Q: What is the target, and where does the binder sit?

A: It is an archaeal DsrH-like protein. An 81-residue minibinder pairs its second strand with a target strand and lays its first helix against the neighbouring surface. All structures and outcomes here are computed predictions, not measurements.

Q: The target sequence is: MNGGELLDDSENTTRDVFLLTKPPKSDRAKICLRLAALSKNAILYLAGDGVYNLLGDAIEALPSARIFACKEDLEARGVQPGRIAETHCDFYDILVEEMMLDGNRIYTF

The starting binder, our first reference, is: GVKEIKVDVKLGDKEKELVVVVDSDDTKEEIKEVILEALLVFAKSNSNKEEAVVSVKIDGKEKEIEIDKDMTLEELKEKLQ

Computed backbone of the complex, before any changes:
């Protein structure tokens, strides 16, 4: 772990939390993924119809985002997470804990 | 275009602002549904040991909503109406 640069900008350590519940055809999903790609420290949570975004190519192009998908929502829709998304049965517990951390910015779509 | 709706959430001693992104062309009902989907997260959390209290402003009116564990979308709609 070796940053090597001056770490005086708290925005560089701020996590942007993106909750996406809309399918890939939605303009809101497109905007969400574009904003996540621009964020220096993005984490993306896929729930509801948002899990369908795992079937598209746009989500694979996110350079640095960690991606979580709700296991129950995946199973209900027959969507496989592949290698790109972490799946958890306690998805909403993880999400709420992350949302409430100091310094995190929360965007929902 | 898009617009941002700010929703204030209090969970125990923690407070957080959520930015809910909606389409500028969304109807009031569509906007309420997007807000409700975001709030449903707190009802679905099993580790939510304290009530989530949410303040949202719609049409210049503030509403305060208490979110209980396992509350359904329909129950949340009734509180937000």
């Amino acid at each position: 772990m070796n940053g090597g640069e001056l770490l005086d900008d708290s925005e560089n350590t701020t996590r942007d939390v993106f909750l996406l519940t809309k399918p890939p055809k939605s303009d809101r999903a497109k905007i969400c993924l574009r904003l996540a790609a621009l964020s220096k420290n993005a984490i993306l949570y896929l729930a509801g119809d948002g899990v369908y975004n795992l079937l598209g190519d746009a989500i694979e192009a996110l350079p640095s985002a960690r991606i979580f998908a709700c296991k129950e929502d995946l199973e209900a829709r027959g969507v496989q997470p592949g290698r790109i998304a972490e799946t958890h049965c306690d998805f909403y517990d993880i999400l709420v804990e992350e949302m409430m951390l100091d310094g995190n910015r929360i965007y929902t779509f | 275009g898009v617009k941002e709706i700010k929703v204030d959430v209090k969970l125990g001693d923690k407070e957080k602002e959520l930015v809910v992104v909606v389409d500028s062309d969304d109807t009031k009902e569509e906007i309420k549904e997007v807000i409700l989907e975001a709030l449903l997260v707190f009802a679905k959390s099993n580790s939510n040991k304290e009530e989530a209290v949410v303040s949202v402003k719609i049409d210049g009116k503030e509403k305060e909503i208490e979110i209980d564990k396992d509350m359904t979308l329909e129950e949340l709609k009734e509180k937000l109406q």

Each design mutates the reference, the best binder so far. Binder Lys16 touches target Met99, Met100 and Ile106 and hydrogen-bonds to the Leu101 and Asn104 backbone. Val21 meets target Thr108 and Phe109, and Ser45 meets target Asp93 and Val96. Is K16Y/V21G/S45G expected to increase affinity?

A: No, a large decrease is expected. Tyr16 keeps only target Met100, Gly21 still pairs with target Thr108 but loses Phe109, and Gly45 hardly makes contact. The glycines may cost both packing and rigidity.

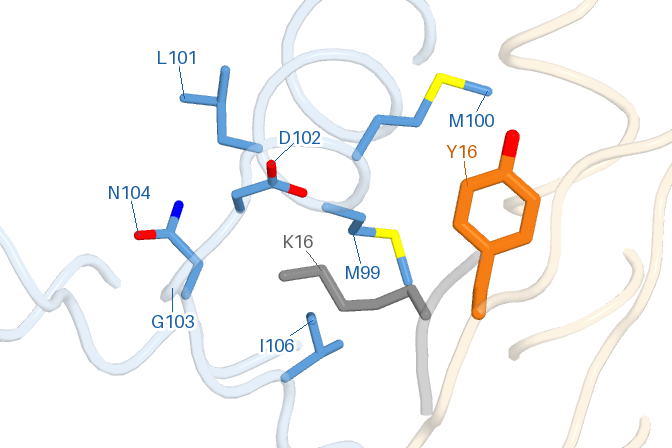
K16Y near target Met99, Met100 and Ile106, with the old side chain gray, the new orange and target residues blue. Here and below, any dashes link polar atoms that lie close in one sampled model; a bond that most other predictions lack is treated as absent in the text.

Q: Strand residue Leu18 rests on target Met99 and Ile106, while helix residues Val41 and Phe42 cover target Tyr92, Leu95, Val96 and Met99. True or false: L18V/V41A/F42L changes binding very little.

A: False; predicted binding deteriorates sharply. Val18 retains only target Ile106, Ala41 only Tyr92, and Leu42 only Met99. Three smaller side chains probably underfill this hydrophobic patch.

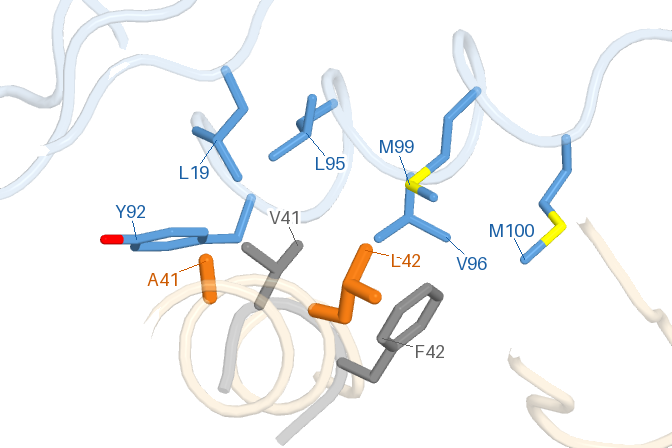
V41A/F42L beside target Tyr92, Leu95, Val96 and Met99.

Q: Loop residue Ser45 hydrogen-bonds to target Asp93. Tighter or looser binding after S45N?

A: Neither, really, in the prediction. Asn45 loses that bond but still touches target Val96, so the bond seems dispensable.

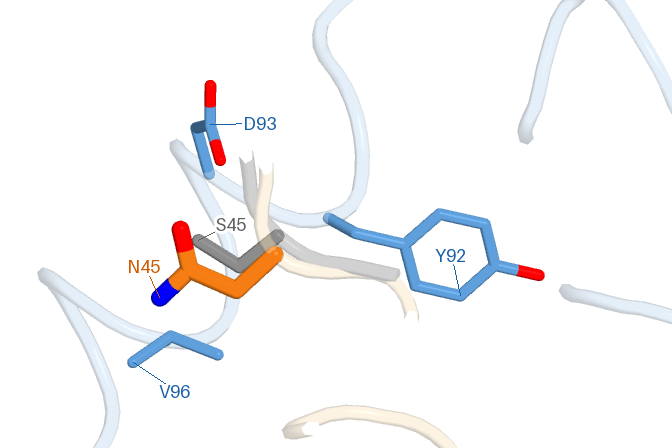
S45N beside target Tyr92, Asp93 and Val96.

Q: Glu17 grazes target Ile106, Glu37 bonds to target Thr21 and Lys22, and Ser47 contacts target Asp93. Gain, loss or no change from E17K/E37L/S47Q?

A: A large predicted loss. The binder cannot be placed reliably, so there are no new contacts to interpret. Leucine's inability to replace the polar bonds of Glu37 may contribute.

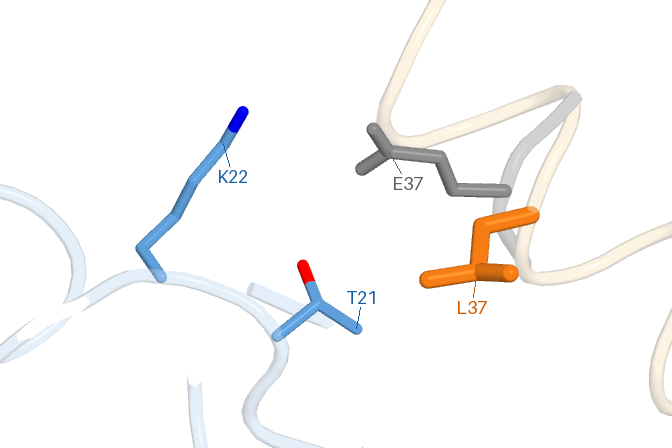
E37L near target Thr21 and Lys22.

Q: On the first strand, Val9 skims target Met100 and Leu11 lies against it. With Ser45, the partner of target Asp93, changed too, will V9T/L11F/S45N bind worse?

A: Yes, much worse, as modelled. Phe11 still meets target Met100, Thr9 has no lasting contact, and Leu18 loses target Met99. Since S45N alone is neutral, the strand mutations or the combination are the likely cause.

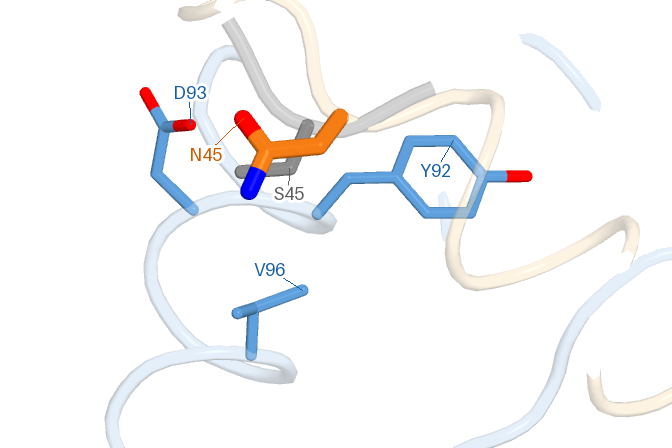
S45N within this triple mutant, beside target Tyr92, Asp93 and Val96.

Q: Glu15 brushes target Met100, Val34 brushes target Lys22 and Arg28, and Glu37 forms a salt bridge with that lysine. Does E15L/V34R/E37Y compromise recognition?

A: Yes, predicted recognition is severely compromised, with no dependable binding arrangement. Adding a positive charge and removing a negative one near two basic target residues plausibly causes repulsion.

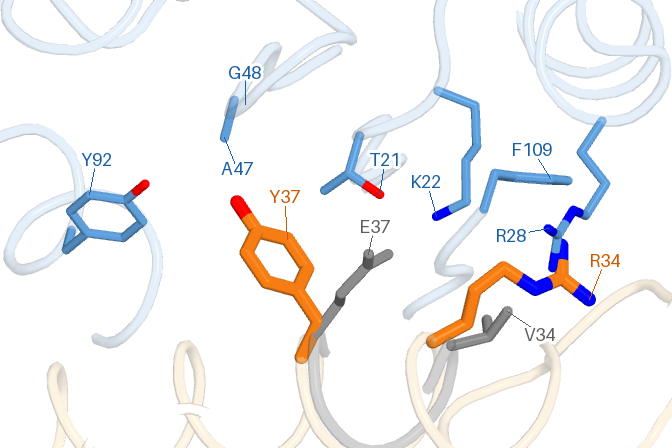
V34R/E37Y laid onto the reference pose, near target Thr21, Lys22 and Arg28.

Q: Glu15 and Val20 lightly touch target Met100 and Thr108, respectively, and Lys44 leans on target Tyr92. Should E15V/V20I/K44R raise affinity?

A: No real change is expected. Arg44 adds a hydrogen bond to target Tyr92, while Val15 and Ile20 stay marginal. The new bond may merely replace one to water.

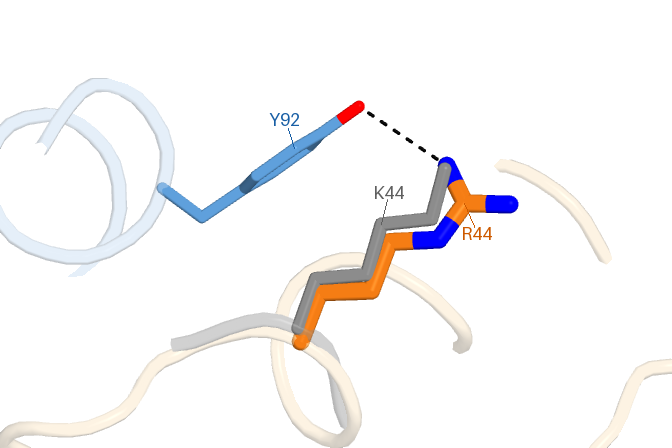
K44R beside target Tyr92.

Q: Leu11 touches target Met100, Lys16 bonds to the target loop at Leu101 and Asn104, and Glu17 grazes target Ile106. True or false: L11M/K16Y/E17Y makes little difference.

A: False; computed binding deteriorates greatly. Tyr16 shifts to target Val96 and Met99, Tyr17 reaches target Arg105, and Met11 disengages. Binder Leu18, Val41 and Phe42 all lose some packing, suggesting that the new rings disturb the fit.

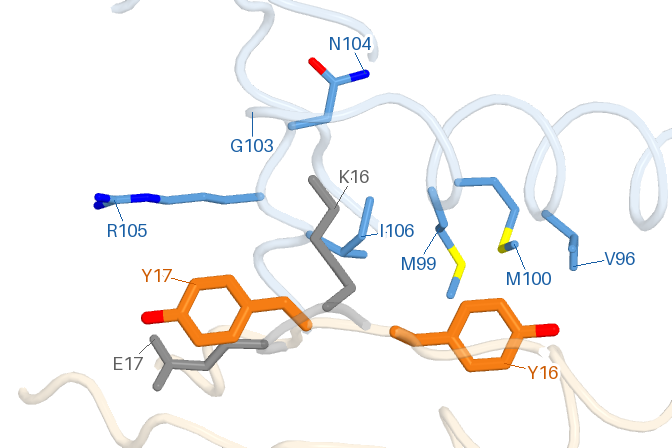
K16Y/E17Y near target Val96, Met99 and Arg105.

Q: Glu37 engages target Thr21 and Lys22, Ala38 sits on target Thr108, and second-helix Ser47 meets target Asp93. Tighter or looser after E37D/A38N/S47R?

A: Neither is predicted. Arg47 forms salt bridges with target Asp90, Asp93 and Glu97, and Asn38 hydrogen-bonds to target Thr108. However, Asp37 has no stable partner and Asp26 loses target Arg28, so gains and losses may cancel.

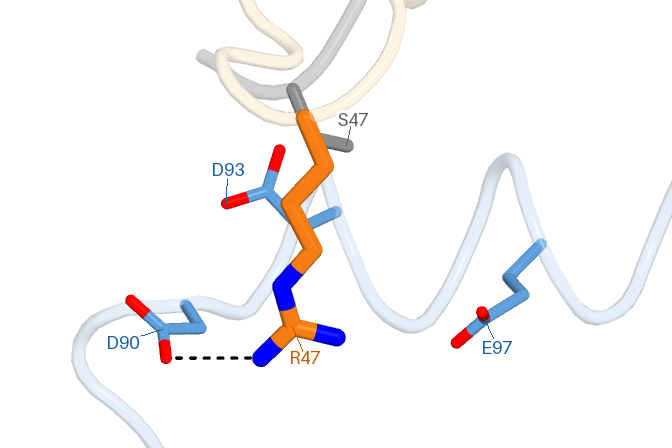
S47R near target Asp90, Asp93 and Glu97.

Q: Val41 nestles against target Tyr92 and Leu95. Gain, loss or no change from V41I?

A: A predicted loss. Ile41 additionally reaches target Leu19, but binder Ser45 and Asn46 lose their hydrogen bonds to target Asp93, and Leu11 leaves target Met100. In a snug site, even one extra carbon may displace the binder.

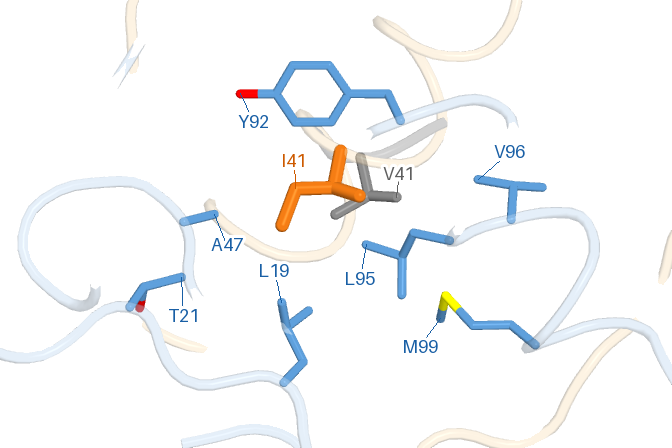
V41I among target Leu19, Tyr92 and Leu95.

Q: Glu17 skims target Ile106, Leu18 covers target Met99 and Ile106, and Lys44 touches target Tyr92. Is E17S/L18F/K44L going to bind worse?

A: Yes, far worse by prediction. No trustworthy complex emerges. Phenylalanine may be too bulky at position 18, but there are no contacts to confirm it.

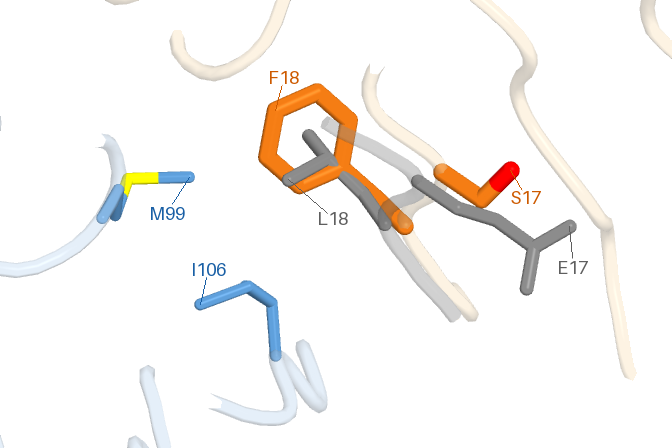
E17S/L18F near target Met99 and Ile106.

Q: Lys16 combines loop hydrogen bonds with packing against target Met99, Met100 and Ile106. Does K16I compromise recognition?

A: No, modelled recognition is essentially unaffected. Ile16 loses the bonds but keeps both methionines, and binder Val20 and Val21 gain contacts. Position 16 apparently needs no charge.

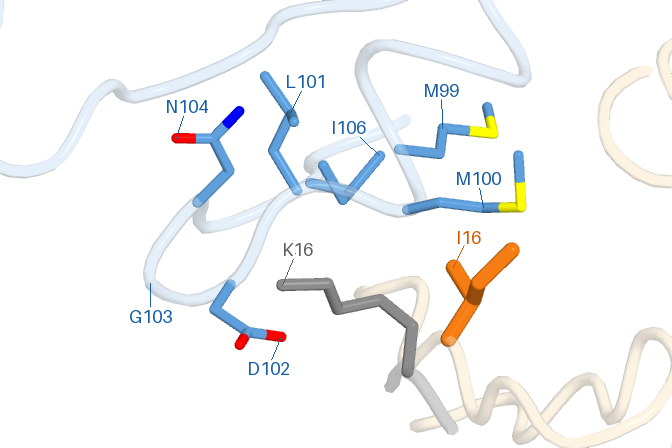
K16I beside target Met99, Met100 and Leu101.

Q: Leu11 lies against target Met100. Is L11I expected to increase affinity?

A: No, it is expected to stay about level. Ile11 makes the same contact, as seems reasonable for an equally sized hydrophobic residue.

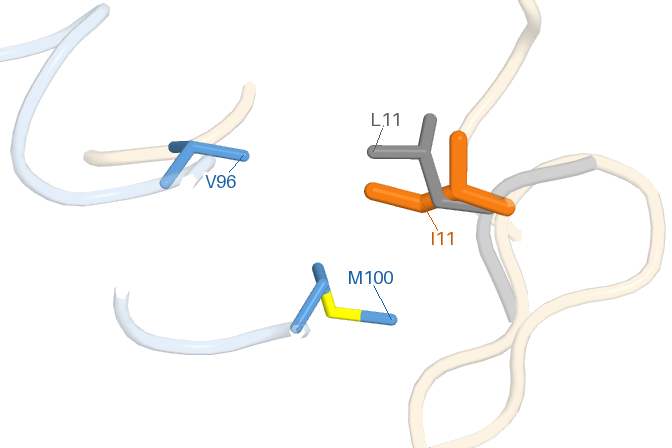
L11I near target Val96 and Met100.

Q: Glu15 grazes target Met100, Val21 pairs with target Thr108 and touches Phe109, and Lys44 meets target Tyr92. True or false: E15L/V21A/K44L hardly alters binding.

A: False; predicted binding falls steeply, and the binder's placement becomes uncertain. Alanine offers less packing and favors strands less than valine, though its share of the loss is unknown.

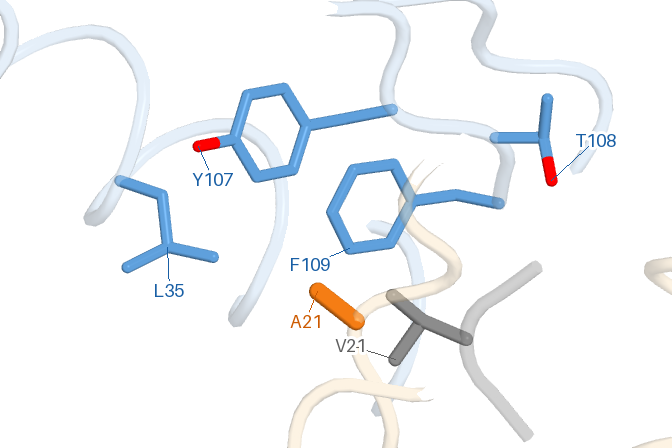
V21A near target Tyr107, Thr108 and Phe109.

Q: First-strand Glu4 has no consistent target contact, Lys16 bonds to target Leu101 and Asn104, and Leu18 touches target Met99 and Ile106. Tighter or looser after E4L/K16Q/L18I?

A: Tighter, by prediction, and this design becomes the reference. Gln16 hydrogen-bonds to the backbone of target Met99 and Leu101, Ile18 keeps its partners, and Leu4 stays off the interface. Binder Val9 and Phe42 now press against target Met100. Better enclosure of that methionine may help, but no single mutation can be credited.

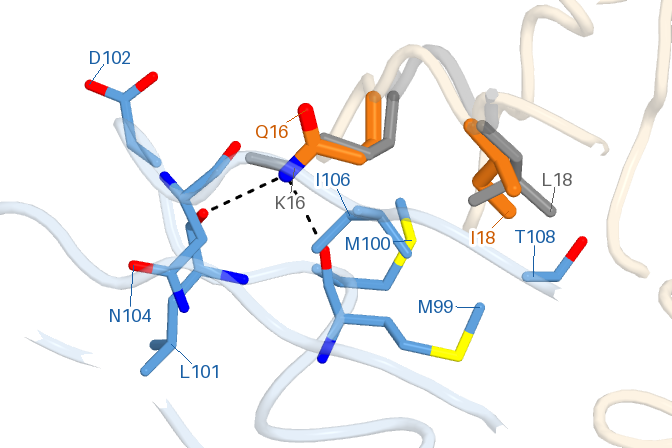
K16Q/L18I beside target Met99, Met100, Leu101 and Ile106.

Q: Gln16 and Ile18 hold those contacts, and Ala38 touches target Thr108. Gain, loss or no change from Q16K/I18L/A38M?

A: No appreciable change is computed, so the reference stands. Lys16 and Leu18 resume their original contacts, Met38 meets target Thr108, and binder Glu33 gains a salt bridge with target Lys22. Perhaps Met38 offsets the reversions, or the retained Leu4 matters indirectly.

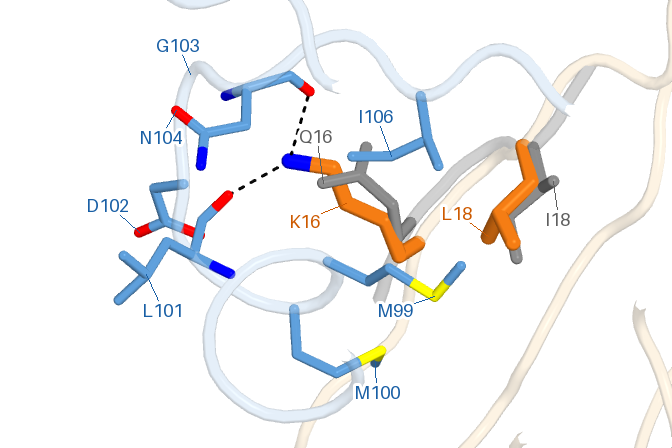
Q16K/I18L beside target Met99, Asn104 and Ile106.

Q: In the reference, Gln16 bonds to the target backbone, Asp23 forms a salt bridge with target Arg28, and Val41 contacts target Tyr92, Leu95, Val96 and Met99. Will Q16K/D23E/V41Q bind worse?

A: Yes, much weaker binding is predicted. Lys16 maintains backbone bonds, but Glu23 lies near the like-charged target Asp27, and Gln41 makes only glancing contact. Repulsion and a polar group in a hydrophobic site could both contribute.

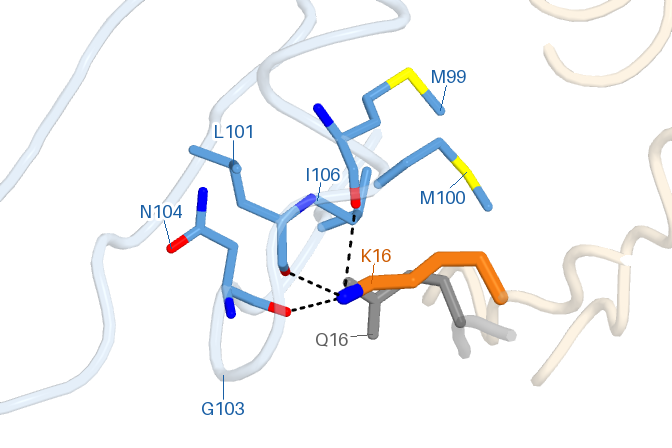
Q16K near target Met99, Leu101 and Asn104.

Q: Second-strand Asp23 pairs with target Arg28. Does reversing its charge with D23K compromise recognition?

A: No, predicted recognition improves, and D23K joins the reference. Lys23 forms a salt bridge with target Asp27, and Val21 gains target Tyr107. Aspartate in the starting binder and glutamate in the previous design both approach that acid, so a positive charge probably fits better.

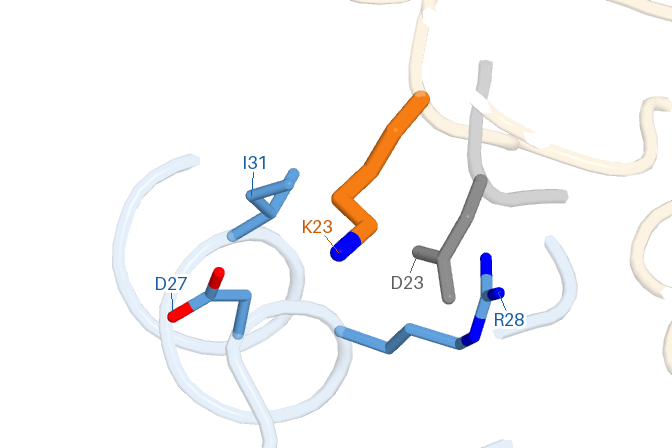
D23K near target Asp27, Arg28 and Ile31.

Q: Along the first helix, Glu37 bonds to target Thr21 and Lys22, Ala38 touches target Thr108, and Phe42 covers target Val96, Met99 and Met100. Is E37D/A38L/F42I expected to increase affinity?

A: Yes, an increase is expected, and all three are kept. Asp37 preserves both polar bonds and nestles against target Thr21, Leu38 rests on target Thr108, and Ile42 only brushes target Val96. Binder Val20, Val34 and Val41 gain target Thr108, Phe109 and Leu19, respectively. Shifting bulk from position 42 to 38 may seat the helix better, though the effects cannot be separated.

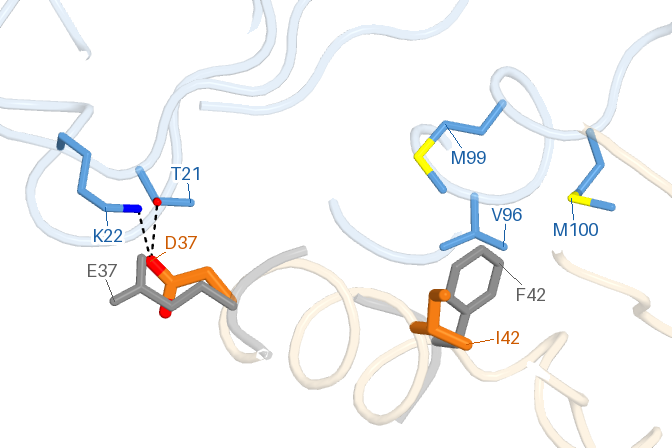
E37D/F42I near target Thr21, Lys22, Val96 and Met99.

Q: Which design is best overall?

A: The one carrying E4L/K16Q/L18I/D23K/E37D/A38L/F42I. It has a confidently modelled interface and is predicted to bind far better than the start. Its sequence is: GVKLIKVDVKLGDKEQEIVVVVKSDDTKEEIKEVILDLLLVIAKSNSNKEEAVVSVKIDGKEKEIEIDKDMTLEELKEKLQ

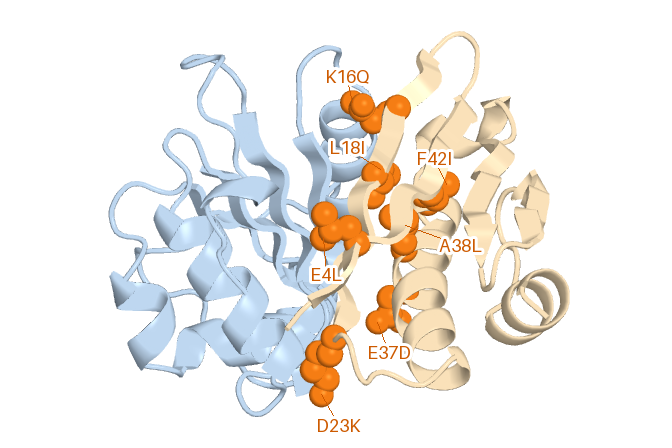
The final complex, with the target pale blue, the binder pale orange and the mutated side chains as orange spheres.

Q: What does this target want from a binder?

A: The predictions favor a strand that pairs binder Val19 and Val21 with the backbone of target Ile106 and Thr108. Beside it, medium aliphatic residues at binder positions 11 and 18 cover target Met99 and Met100, and position 16 accepts glutamine, lysine or isoleucine. Valine at 41 suits the pocket of target Leu19, Tyr92 and Leu95, while leucine at 38 works alongside Asp37 and Ile42. The favored charges are lysine at 23, facing target Asp27, and an acid at 37, facing target Lys22.

The predictions argue against enlarging Val41. From combined mutations only, they also disfavor alanine or glutamine there, shrinking Val21, aromatics at 16 or 18, and removing the acid at 37. Extra polar bonds from positions 44 and 47 bring no clear predicted gain in the designs that carry them.